Interviewer: The target is a phosphocarrier protein from an unclassified Halanaerobium, or possibly one domain of it: MIEKKIKIKNNNFLRAHYVAEFVNKSISYKSNITIAFDKKEVNAKNIIEVMNLRLDIDNKIEIKASGEDEKTAVIELKAFVNDETKTTNN

The starting antibody Fv, with each chain numbered sequentially, is: VH: EVQLVESGGGLVQPGGSLRLSCAASGFTISSYWMHWVRQAPGKGLEWVAGIAARTSATYYADSVKGRFTISADTSKNTAYLQMNSLRAEDTAVYYCARGDIYRRMLFDYWGQGTLVTVSS VL: DIQMTQSPSSLSASVGDRVTITCRASQDIFGLLAWYQQKPGKAPKLLISWDNSLESGVPSRFSGSGSGTDFTLTISSLQPEDFATYYCQQVFQLPPTFGQGTKVEIK

Computed backbone of the complex, before any changes:
């Protein structure tokens, strides 16, 4: 199991389209992936669970992955969350 | 230009097997999700299966789970659908579709389809 | 699974008419809905992505709207080439599910 701590730098997780892109990326990995925030741990492959975290700027989360692609999953999901170049307004 | 070409459809008896192929050109499937969507004669669209071609992560409709297997060979730029234990209700045109790079359940390119008929 | 229900199942209209097709989701899908056009004997074609953007080459007479569970595809001035069946699709969660289709016939 691999985990990474991330500070949210924007309010994108309040937008359904952004959460959908994040979850669609999460389902591309074979690993089990969870997000821990505020004493909750949710399935990163479940859009309703992720949306209900209502992650906003300065919130601190952990992304945890367990499986054969766990390292790649955590690295790429962390990069997605911090990505400045954005196509996510779609 | 993006193209998807399905092949392998045909007439098969109940309980039989078929393997469908989807040859992709104009893009590299390794960056995309590839999907199969079917349409029974005179009916609507039903998603069947999807694969993240890079990782081989797979997802199936409940109606085909355990009987169908989606796979991808990135070296041949081709996706496949192995269909086992075929039933009359599997009779349909089977479309190969590409999932958008970020919105993987949004089908931005489709093949022409291949007909599968399951009949005695 | 999220059920998508389209209305009407079919309609006939004249060239130049305004046509409205509705789609209802069985639960909130947060605007994450797409529209496809399928002409007889052809594969479906993506018309409108989930941000209500028209796909490349789609005429501006097509528009999508709606929120929550209720969504609408509008053709502002029906043309002969718009004879087709139209499908909505929720893209909110797996499995992706389609409406049953709306057949548009030109008089």
């Amino acid at each position: 199991m691999i985990e990474k701590k991330i500070k949210i730098k924007n309010n994108n997780f309040l937008r359904a389209h952004y959460v959908a892109e994040f979850v669609n990326k999460s389902i591309s990995y074979k690993s089990n992936i969870t997000i821990a925030f505020d004493k909750k741990e949710v399935n990163a492959k479940n859009i309703i669970e992720v949306m209900n975290l209502r992650l906003d700027i300065d919130n601190k989360i952990e992304i945890k992955a367990s499986g054969e692609d766990e390292k790649t999953a955590v690295i790429e999901l962390k990069a997605f969350v911090n990505d400045e170049t954005k196509t996510t307004n779609n | 230009e993006v193209q998807l070409v399905e092949s392998g459809g045909g007439l098969v008896q109940p309980g039989g097997s078929l393997r469908l192929s989807c040859a992709a050109s104009g893009f590299t499937i390794s960056s995309y999700w590839m999907h199969w969507v079917r349409q029974a004669p005179g009916k609507g669209l039903e998603w069947v299966a999807g694969i993240a071609a890079r990782t081989s992560a797979t997802y199936y409709a409940d109606s085909v789970k355990g009987r169908f297997t989606i796979s991808a060979d990135t070296s041949k730029n081709t996706a496949y659908l192995q269909m086992n234990s075929l039933r009359a209700e599997d009779t349909a045109v089977y479309y190969c579709a590409r999932g958008d790079i970020y919105r993987r359940m949004l089908f931005d390119y489709w093949g022409q389809g291949t007909l599968v008929t399951v009949s005695s | 699974d999220i059920q998508m229900t389209q209305s009407p199942s079919s309609l006939s209209a004249s060239v130049g008419d305004r046509v409205t097709i509705t789609c209802r989701a069985s639960q909130d899908i947060f605007g994450l809905l797409a529209w496809y056009q399928q002409k007889p004997g052809k594969a479906p074609k993506l018309l409108i992505s989930w941000d209500n953007s028209l796909e490349s080459g789609v005429p501006s007479r097509f528009s999508g709207s709606g929120s929550g569970t209720d969504f609408t595809l509008t053709i502002s001035s029906l043309q002969p080439e718009d004879f087709a069946t139209y499908y909505c699709q929720q893209v909110f969660q797996l499995p992706p599910t389609f409406g049953q289709g709306t057949k548009v016939e030109i008089k």

Where does it sit?

Designer: On a mostly helical face. The heavy chain meets target Asn24, Lys25, Ile27, Ser28 and Glu76, while the light chain covers target His17, Ala20, Ile47, Ile48 and Met51. All structures and binding changes here are computed, with none measured in the lab. Each design is compared with the parent, the best one so far.

Interviewer: What happens with heavy Ala52Lys, in CDR-H2, plus light Leu94Met, in CDR-L3?

Designer: Predicted affinity rises, and this becomes the parent. Lys52 rests on target Ser28 as alanine did, while Met94 loses leucine's faint contact with target Ile27. The antibody shifts: heavy Thr55 and Tyr59 give up hydrogen bonds to the target backbone, and heavy Tyr102 gains one to target Asn24 and lies against Lys25. Neither mutation can be credited alone.

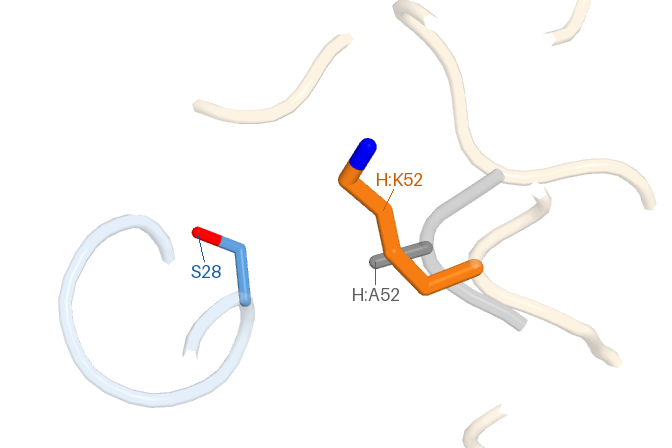
Heavy Ala52Lys beside target Ser28, with the old side chain gray, the new one orange and the target blue. Only one of the repeated predictions is pictured each time, with dashes for its possible hydrogen bonds; the description keeps to bonds found in a majority of the models.

Interviewer: And light Leu32Ile, in CDR-L1?

Designer: It is expected to reduce affinity sharply. Leu32 fits against target Ala16, His17 and Ala20, and with isoleucine no reliable binding arrangement emerges. The two are equally large and hydrophobic, so shape probably matters: isoleucine branches closer to the backbone.

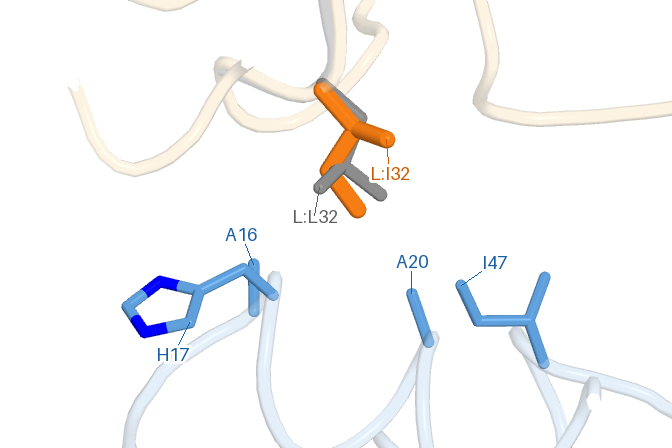
Light Leu32Ile overlaid on the parent's pose, near target Ala16, His17, Ala20 and Ile47.

Interviewer: Suppose light Leu32Ile comes with light Asp51Ser, in CDR-L2?

Designer: The calculation strongly disfavors the pair. Asp51 touches target His17 in the parent, so two neighbors of that histidine change, and the complex is again uncertain. Serine does not rescue isoleucine, but its own effect is hidden.

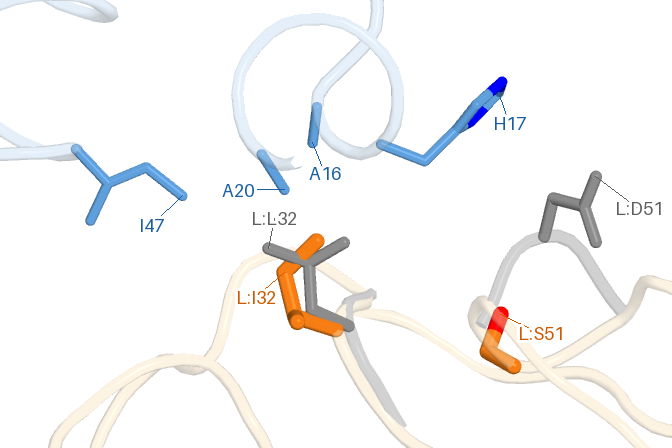
Light Leu32Ile and Asp51Ser on the parent's pose, with target Ala16, His17, Ala20 and Ile47.

Interviewer: What about heavy Arg104Gln, in CDR-H3, with light Leu32Ala?

Designer: Predicted affinity falls steeply. Arg104 hydrogen-bonds to target Asn24 and lies across Asn24 and Ile27. Both replacements are shorter and could leave gaps, but without a dependable model of the complex, the blame cannot be divided.

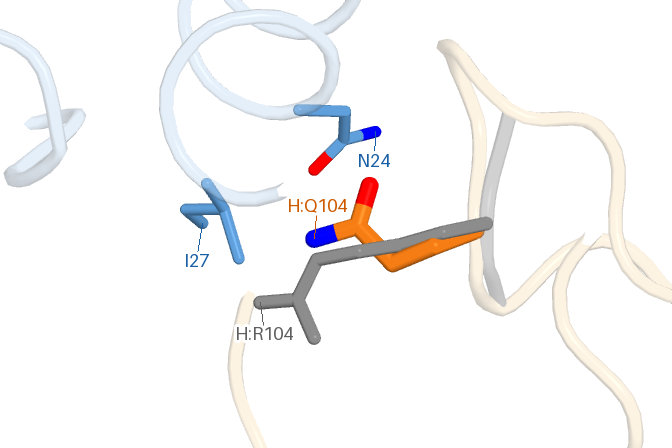
Heavy Arg104Gln superimposed on the parent's pose, beside target Asn24 and Ile27.

Interviewer: How does light Phe30Lys, in CDR-L1, fare?

Designer: It is predicted to be very harmful. Phe30 leans on target Met51, and with lysine the antibody finds no convincing placement. A charged tip is probably a poor substitute for a ring on this nonpolar patch.

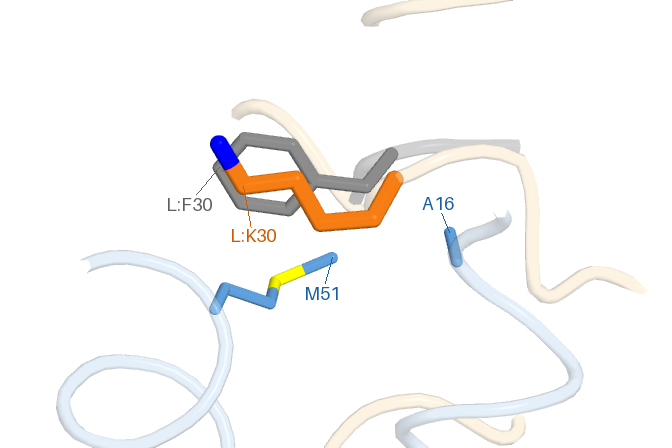
Light Phe30Lys laid onto the parent's pose, near target Ala16 and Met51.

Interviewer: And light Phe92Leu, in CDR-L3?

Designer: That is expected to enhance affinity, and it is carried forward. Phenylalanine contacts target Ile47 and Ile48, whereas leucine keeps only Ile47. The contacts do not explain the gain, though a smaller hydrophobic group may sit more comfortably.

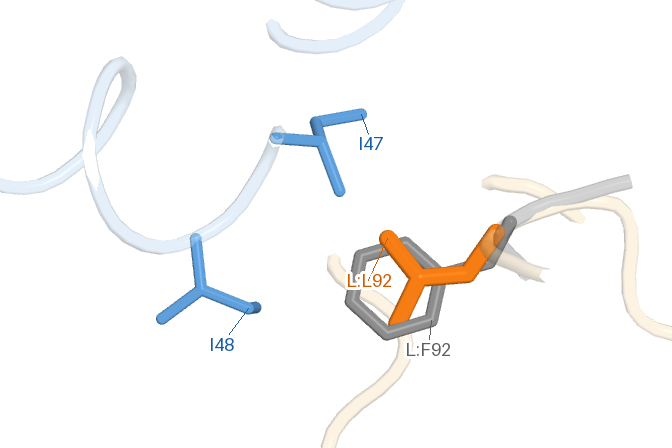
Light Phe92Leu beside target Ile47 and Ile48.

Interviewer: What does light Leu32Val do?

Designer: Predicted affinity drops a long way, so leucine stays. Its fit against target Ala16, His17 and Ala20 gives way to an uncertain complex. Valine branches early like isoleucine and is shorter too, which supports the argument from shape.

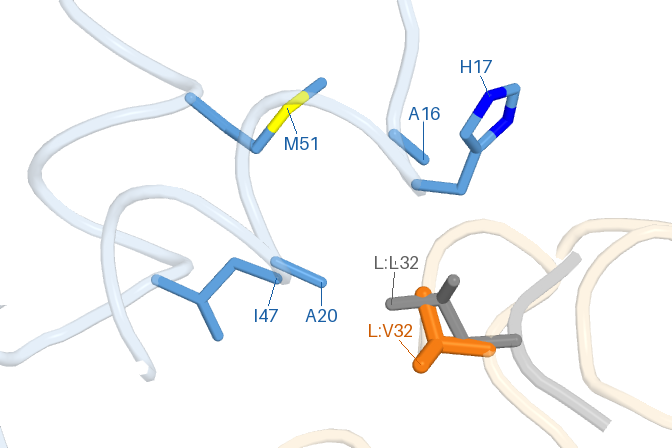
Light Leu32Val with target Ala16, His17, Ala20, Ile47 and Met51.

Interviewer: How about heavy Arg104Phe?

Designer: It is heavily disfavored by the calculation. The ring still meets target Asn24 and Ile27, but the hydrogen bond goes and the antibody moves. Light Leu32 loses target Ala16 and His17, and heavy Tyr102 loses Lys25. A rigid ring may fit here only at its neighbors' expense.

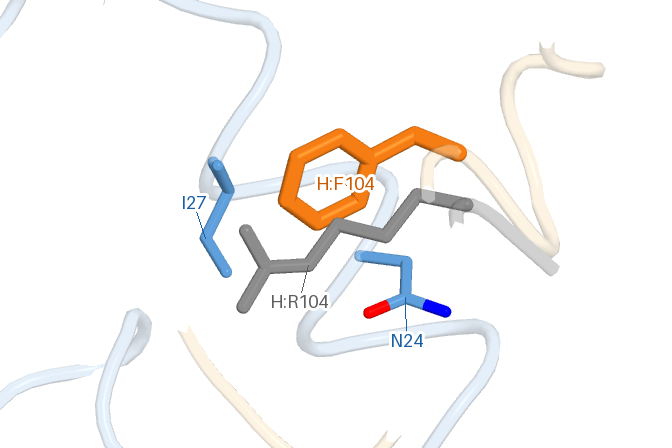
Heavy Arg104Phe against target Asn24 and Ile27.

Interviewer: Take heavy Ile101Glu, in CDR-H3, together with light Leu32Asn.

Designer: The combination is expected to reduce affinity greatly, and no trustworthy arrangement appears. Ile101 only grazes target Asn24 and Lys25, while asparagine puts a polar group into leucine's contact with Ala16, His17 and Ala20. That could be enough, so glutamate cannot be judged.

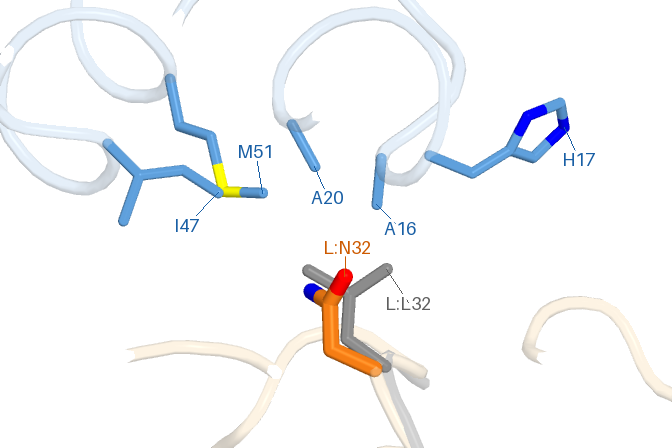
Light Leu32Asn overlaid on the parent's pose, among target Ala16, His17, Ala20, Ile47 and Met51.

Interviewer: And heavy Arg104Met?

Designer: This is predicted to be helpful and becomes the parent. Methionine keeps the packing on target Asn24 and Ile27 without arginine's hydrogen bond. In the heavy chain, Trp33 regains target Ser28, Thr55 bonds to that residue's backbone again, and Arg54 forms a salt bridge with target Glu76. Light Leu32 loses target Ala16, and light Asp51 eases off His17. Since phenylalanine also removes the charge, methionine's slim, flexible shape probably matters.

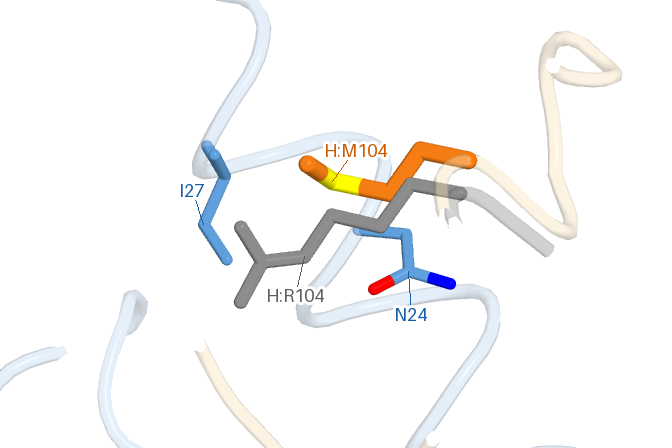
Heavy Arg104Met against target Asn24 and Ile27.

Interviewer: What about reverting with heavy Lys52Ala while adding light Gln93Ile, in CDR-L3?

Designer: The calculation favors it, and both are kept. Alanine still touches target Ser28, so that contact needs no long side chain. Gln93 skims target Ile47 and Ile48, Ile93 skims only Ile47, and light Phe30 loses Ile48. These small changes do not reveal why the pair helps, or which mutation is responsible.

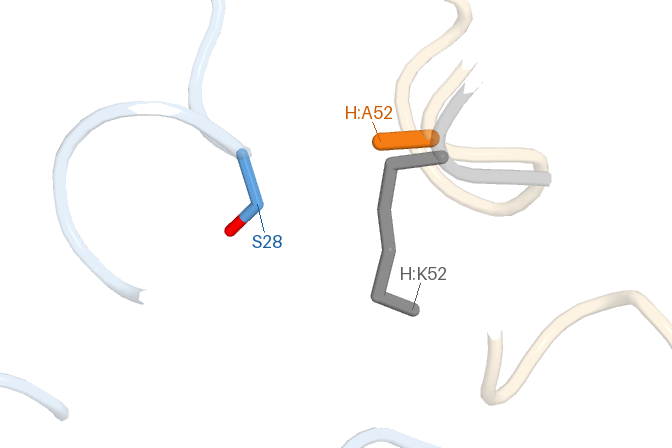
Heavy Lys52Ala beside target Ser28.

Interviewer: What comes of heavy Arg54Gly, in CDR-H2, with light Trp50Ala, in CDR-L2?

Designer: A large fall in predicted affinity. Glycine gives up the salt bridge to target Glu76. Trp50 covers target His17, Ala20 and Glu21 and has a backbone hydrogen bond with His17, whereas alanine hardly reaches that histidine. Either loss could be costly.

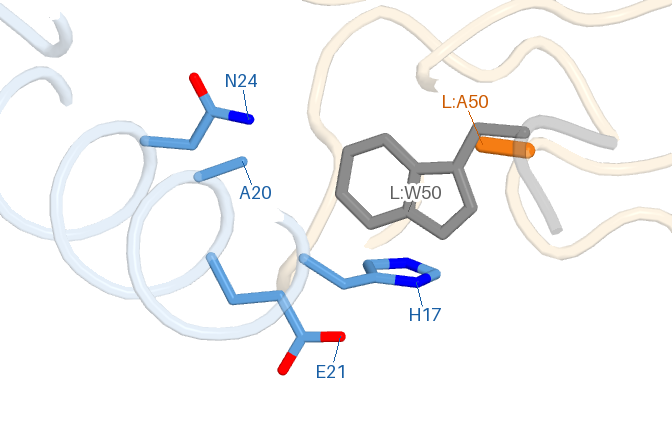
Light Trp50Ala with target His17, Ala20, Glu21 and Asn24.

Interviewer: And light Asp51Gly by itself?

Designer: It is predicted to be harmful. Asp51 only brushes target His17, and glycine has no stable contact. Yet neighboring light Trp50 loses its hydrogen bond and its contact with target Glu21, while light Leu32 trades target Ala20 for Ala16. Glycine may loosen the loop that positions the tryptophan.

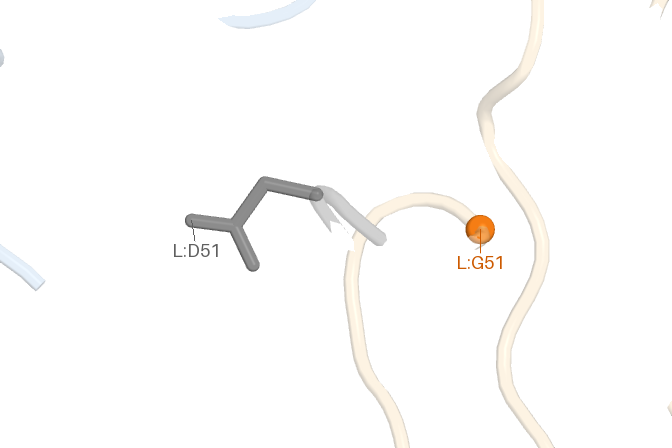
Light Asp51Gly, with the parent laid onto the new pose and no target residue close enough to draw.

Interviewer: How do heavy Ala57Tyr, in CDR-H2, and heavy Met104Phe do together?

Designer: They are expected to reduce affinity substantially. Ala57 lightly touches target Ile27 through Lys30, tyrosine only Ile27. Phe104 retains target Asn24 and Ile27, but heavy Trp33 and Ala52 lose Ser28, and heavy Tyr59 loses its bond to the Ile27 backbone. This fits the earlier phenylalanine result, though tyrosine may contribute.

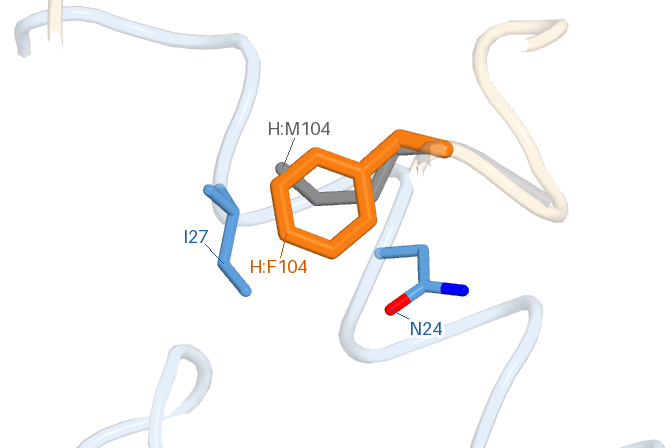
Heavy Met104Phe beside target Asn24 and Ile27.

Interviewer: What about heavy Ile101Leu plus light Leu92Val?

Designer: Predicted affinity falls. Leu101 grazes target Asn24, Lys25 and Ser28 just as isoleucine does, and Val92 still meets target Ile47. Light Trp50 loses its hydrogen bond with target His17, perhaps through a subtle change in seating that cannot be pinned on either mutation.

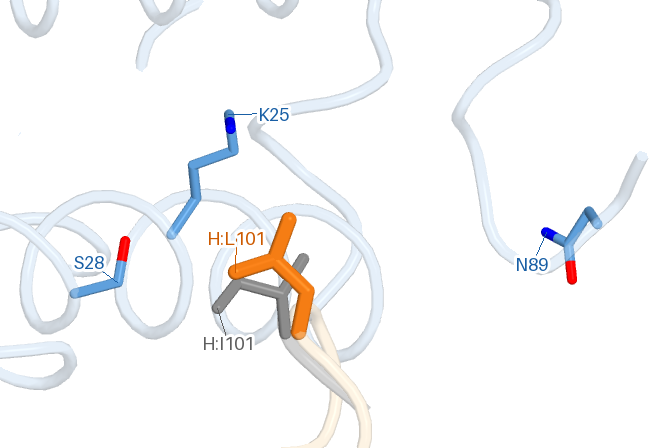
Heavy Ile101Leu near target Lys25, Ser28 and Asn89.

Interviewer: And heavy Ala57Glu?

Designer: It is predicted to be harmless but no help, so the parent stays. Glutamate just brushes target Ile27 and forms no salt bridge with nearby Lys30. Heavy Ile101 and Met104 gain backbone hydrogen bonds with target Lys25 and Asn24, respectively, while the Glu76 salt bridge and some Ser28 packing disappear. The changes seem to cancel.

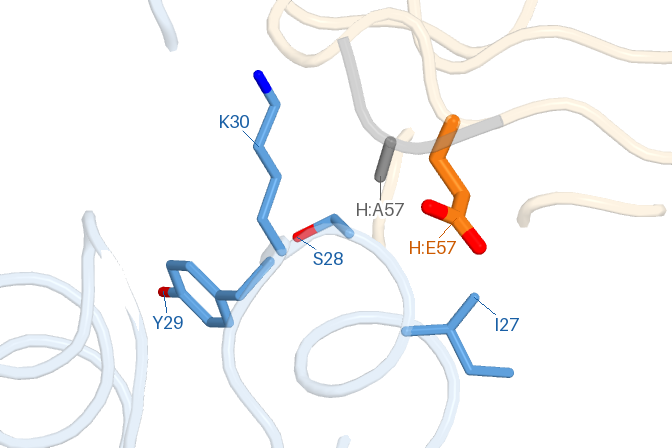
Heavy Ala57Glu with target Ile27, Ser28, Tyr29 and Lys30.

Interviewer: What happens with heavy Thr55Trp, in CDR-H2, and light Leu32Tyr?

Designer: The calculation disfavors them by a wide margin and settles on no clear complex. Thr55 hydrogen-bonds to the backbone of target Ser28, and Leu32 sits against target His17 and Ala20. Large rings could crowd either spot.

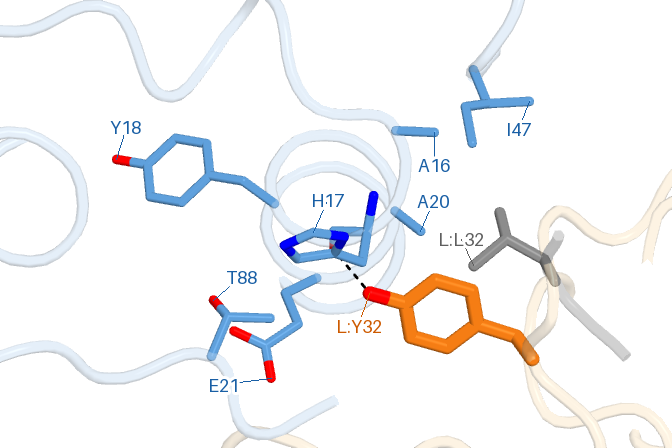
Light Leu32Tyr amid target residues including Ala16, His17, Ala20 and Glu21.

Interviewer: And heavy Ser56Asp, in CDR-H2?

Designer: Predicted affinity is essentially unchanged, and it is not adopted. Both side chains only skim target Lys30. An opposite charge at this edge apparently adds little when it forms no salt bridge.

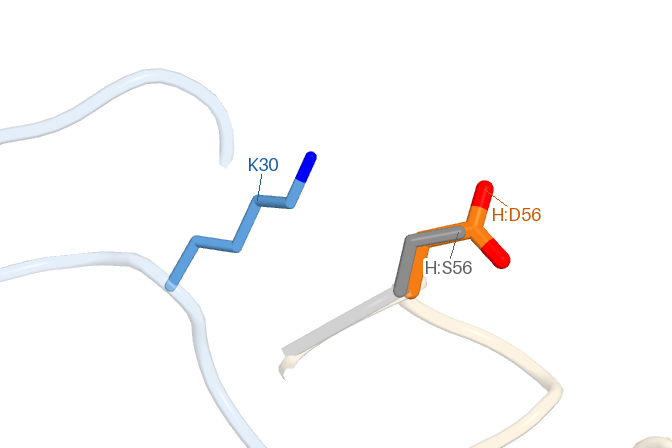
Heavy Ser56Asp near target Lys30.

Interviewer: Which design comes out best overall?

Designer: The one carrying heavy Arg104Met and light Phe92Leu, Gln93Ile and Leu94Met. It has a confidently modelled interface and far higher predicted affinity than the start. Its sequence is: VH: EVQLVESGGGLVQPGGSLRLSCAASGFTISSYWMHWVRQAPGKGLEWVAGIAARTSATYYADSVKGRFTISADTSKNTAYLQMNSLRAEDTAVYYCARGDIYRMMLFDYWGQGTLVTVSS VL: DIQMTQSPSSLSASVGDRVTITCRASQDIFGLLAWYQQKPGKAPKLLISWDNSLESGVPSRFSGSGSGTDFTLTISSLQPEDFATYYCQQVLIMPPTFGQGTKVEIK

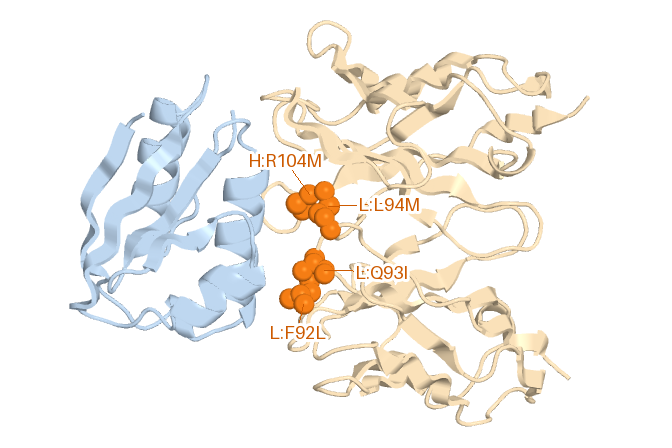
The final complex, with the target pale blue, the antibody pale orange and side chains that differ from the start as orange spheres.

Interviewer: So what does this target want from a binder?

Designer: The predictions favor well-shaped hydrophobic side chains: light Leu32 against target His17 and Ala20, light Phe30 on Met51, light Leu92 on Ile47, and flexible heavy Met104 across Asn24 and Ile27. They also favor keeping light Asp51 beside light Trp50, whose ring covers target His17, Ala20 and Glu21.

In the best model, heavy Trp33 and Ala52 rest on target Ser28, and heavy Thr55 and Tyr59 hydrogen-bond to the backbone there and at Ile27. Heavy Tyr102 lies against target Glu21, Lys25, Phe80 and Lys86, while heavy Arg54 and Arg103 pair with target Glu76 and Glu21. None of these heavy residues is tested alone.

The predictions argue against early-branching side chains at light 32, lysine at light 30, glycine at light 51, phenylalanine at heavy 104, and stripping heavy Arg54 and light Trp50 together. Acidic side chains at heavy 56 or 57 bring no predicted gain.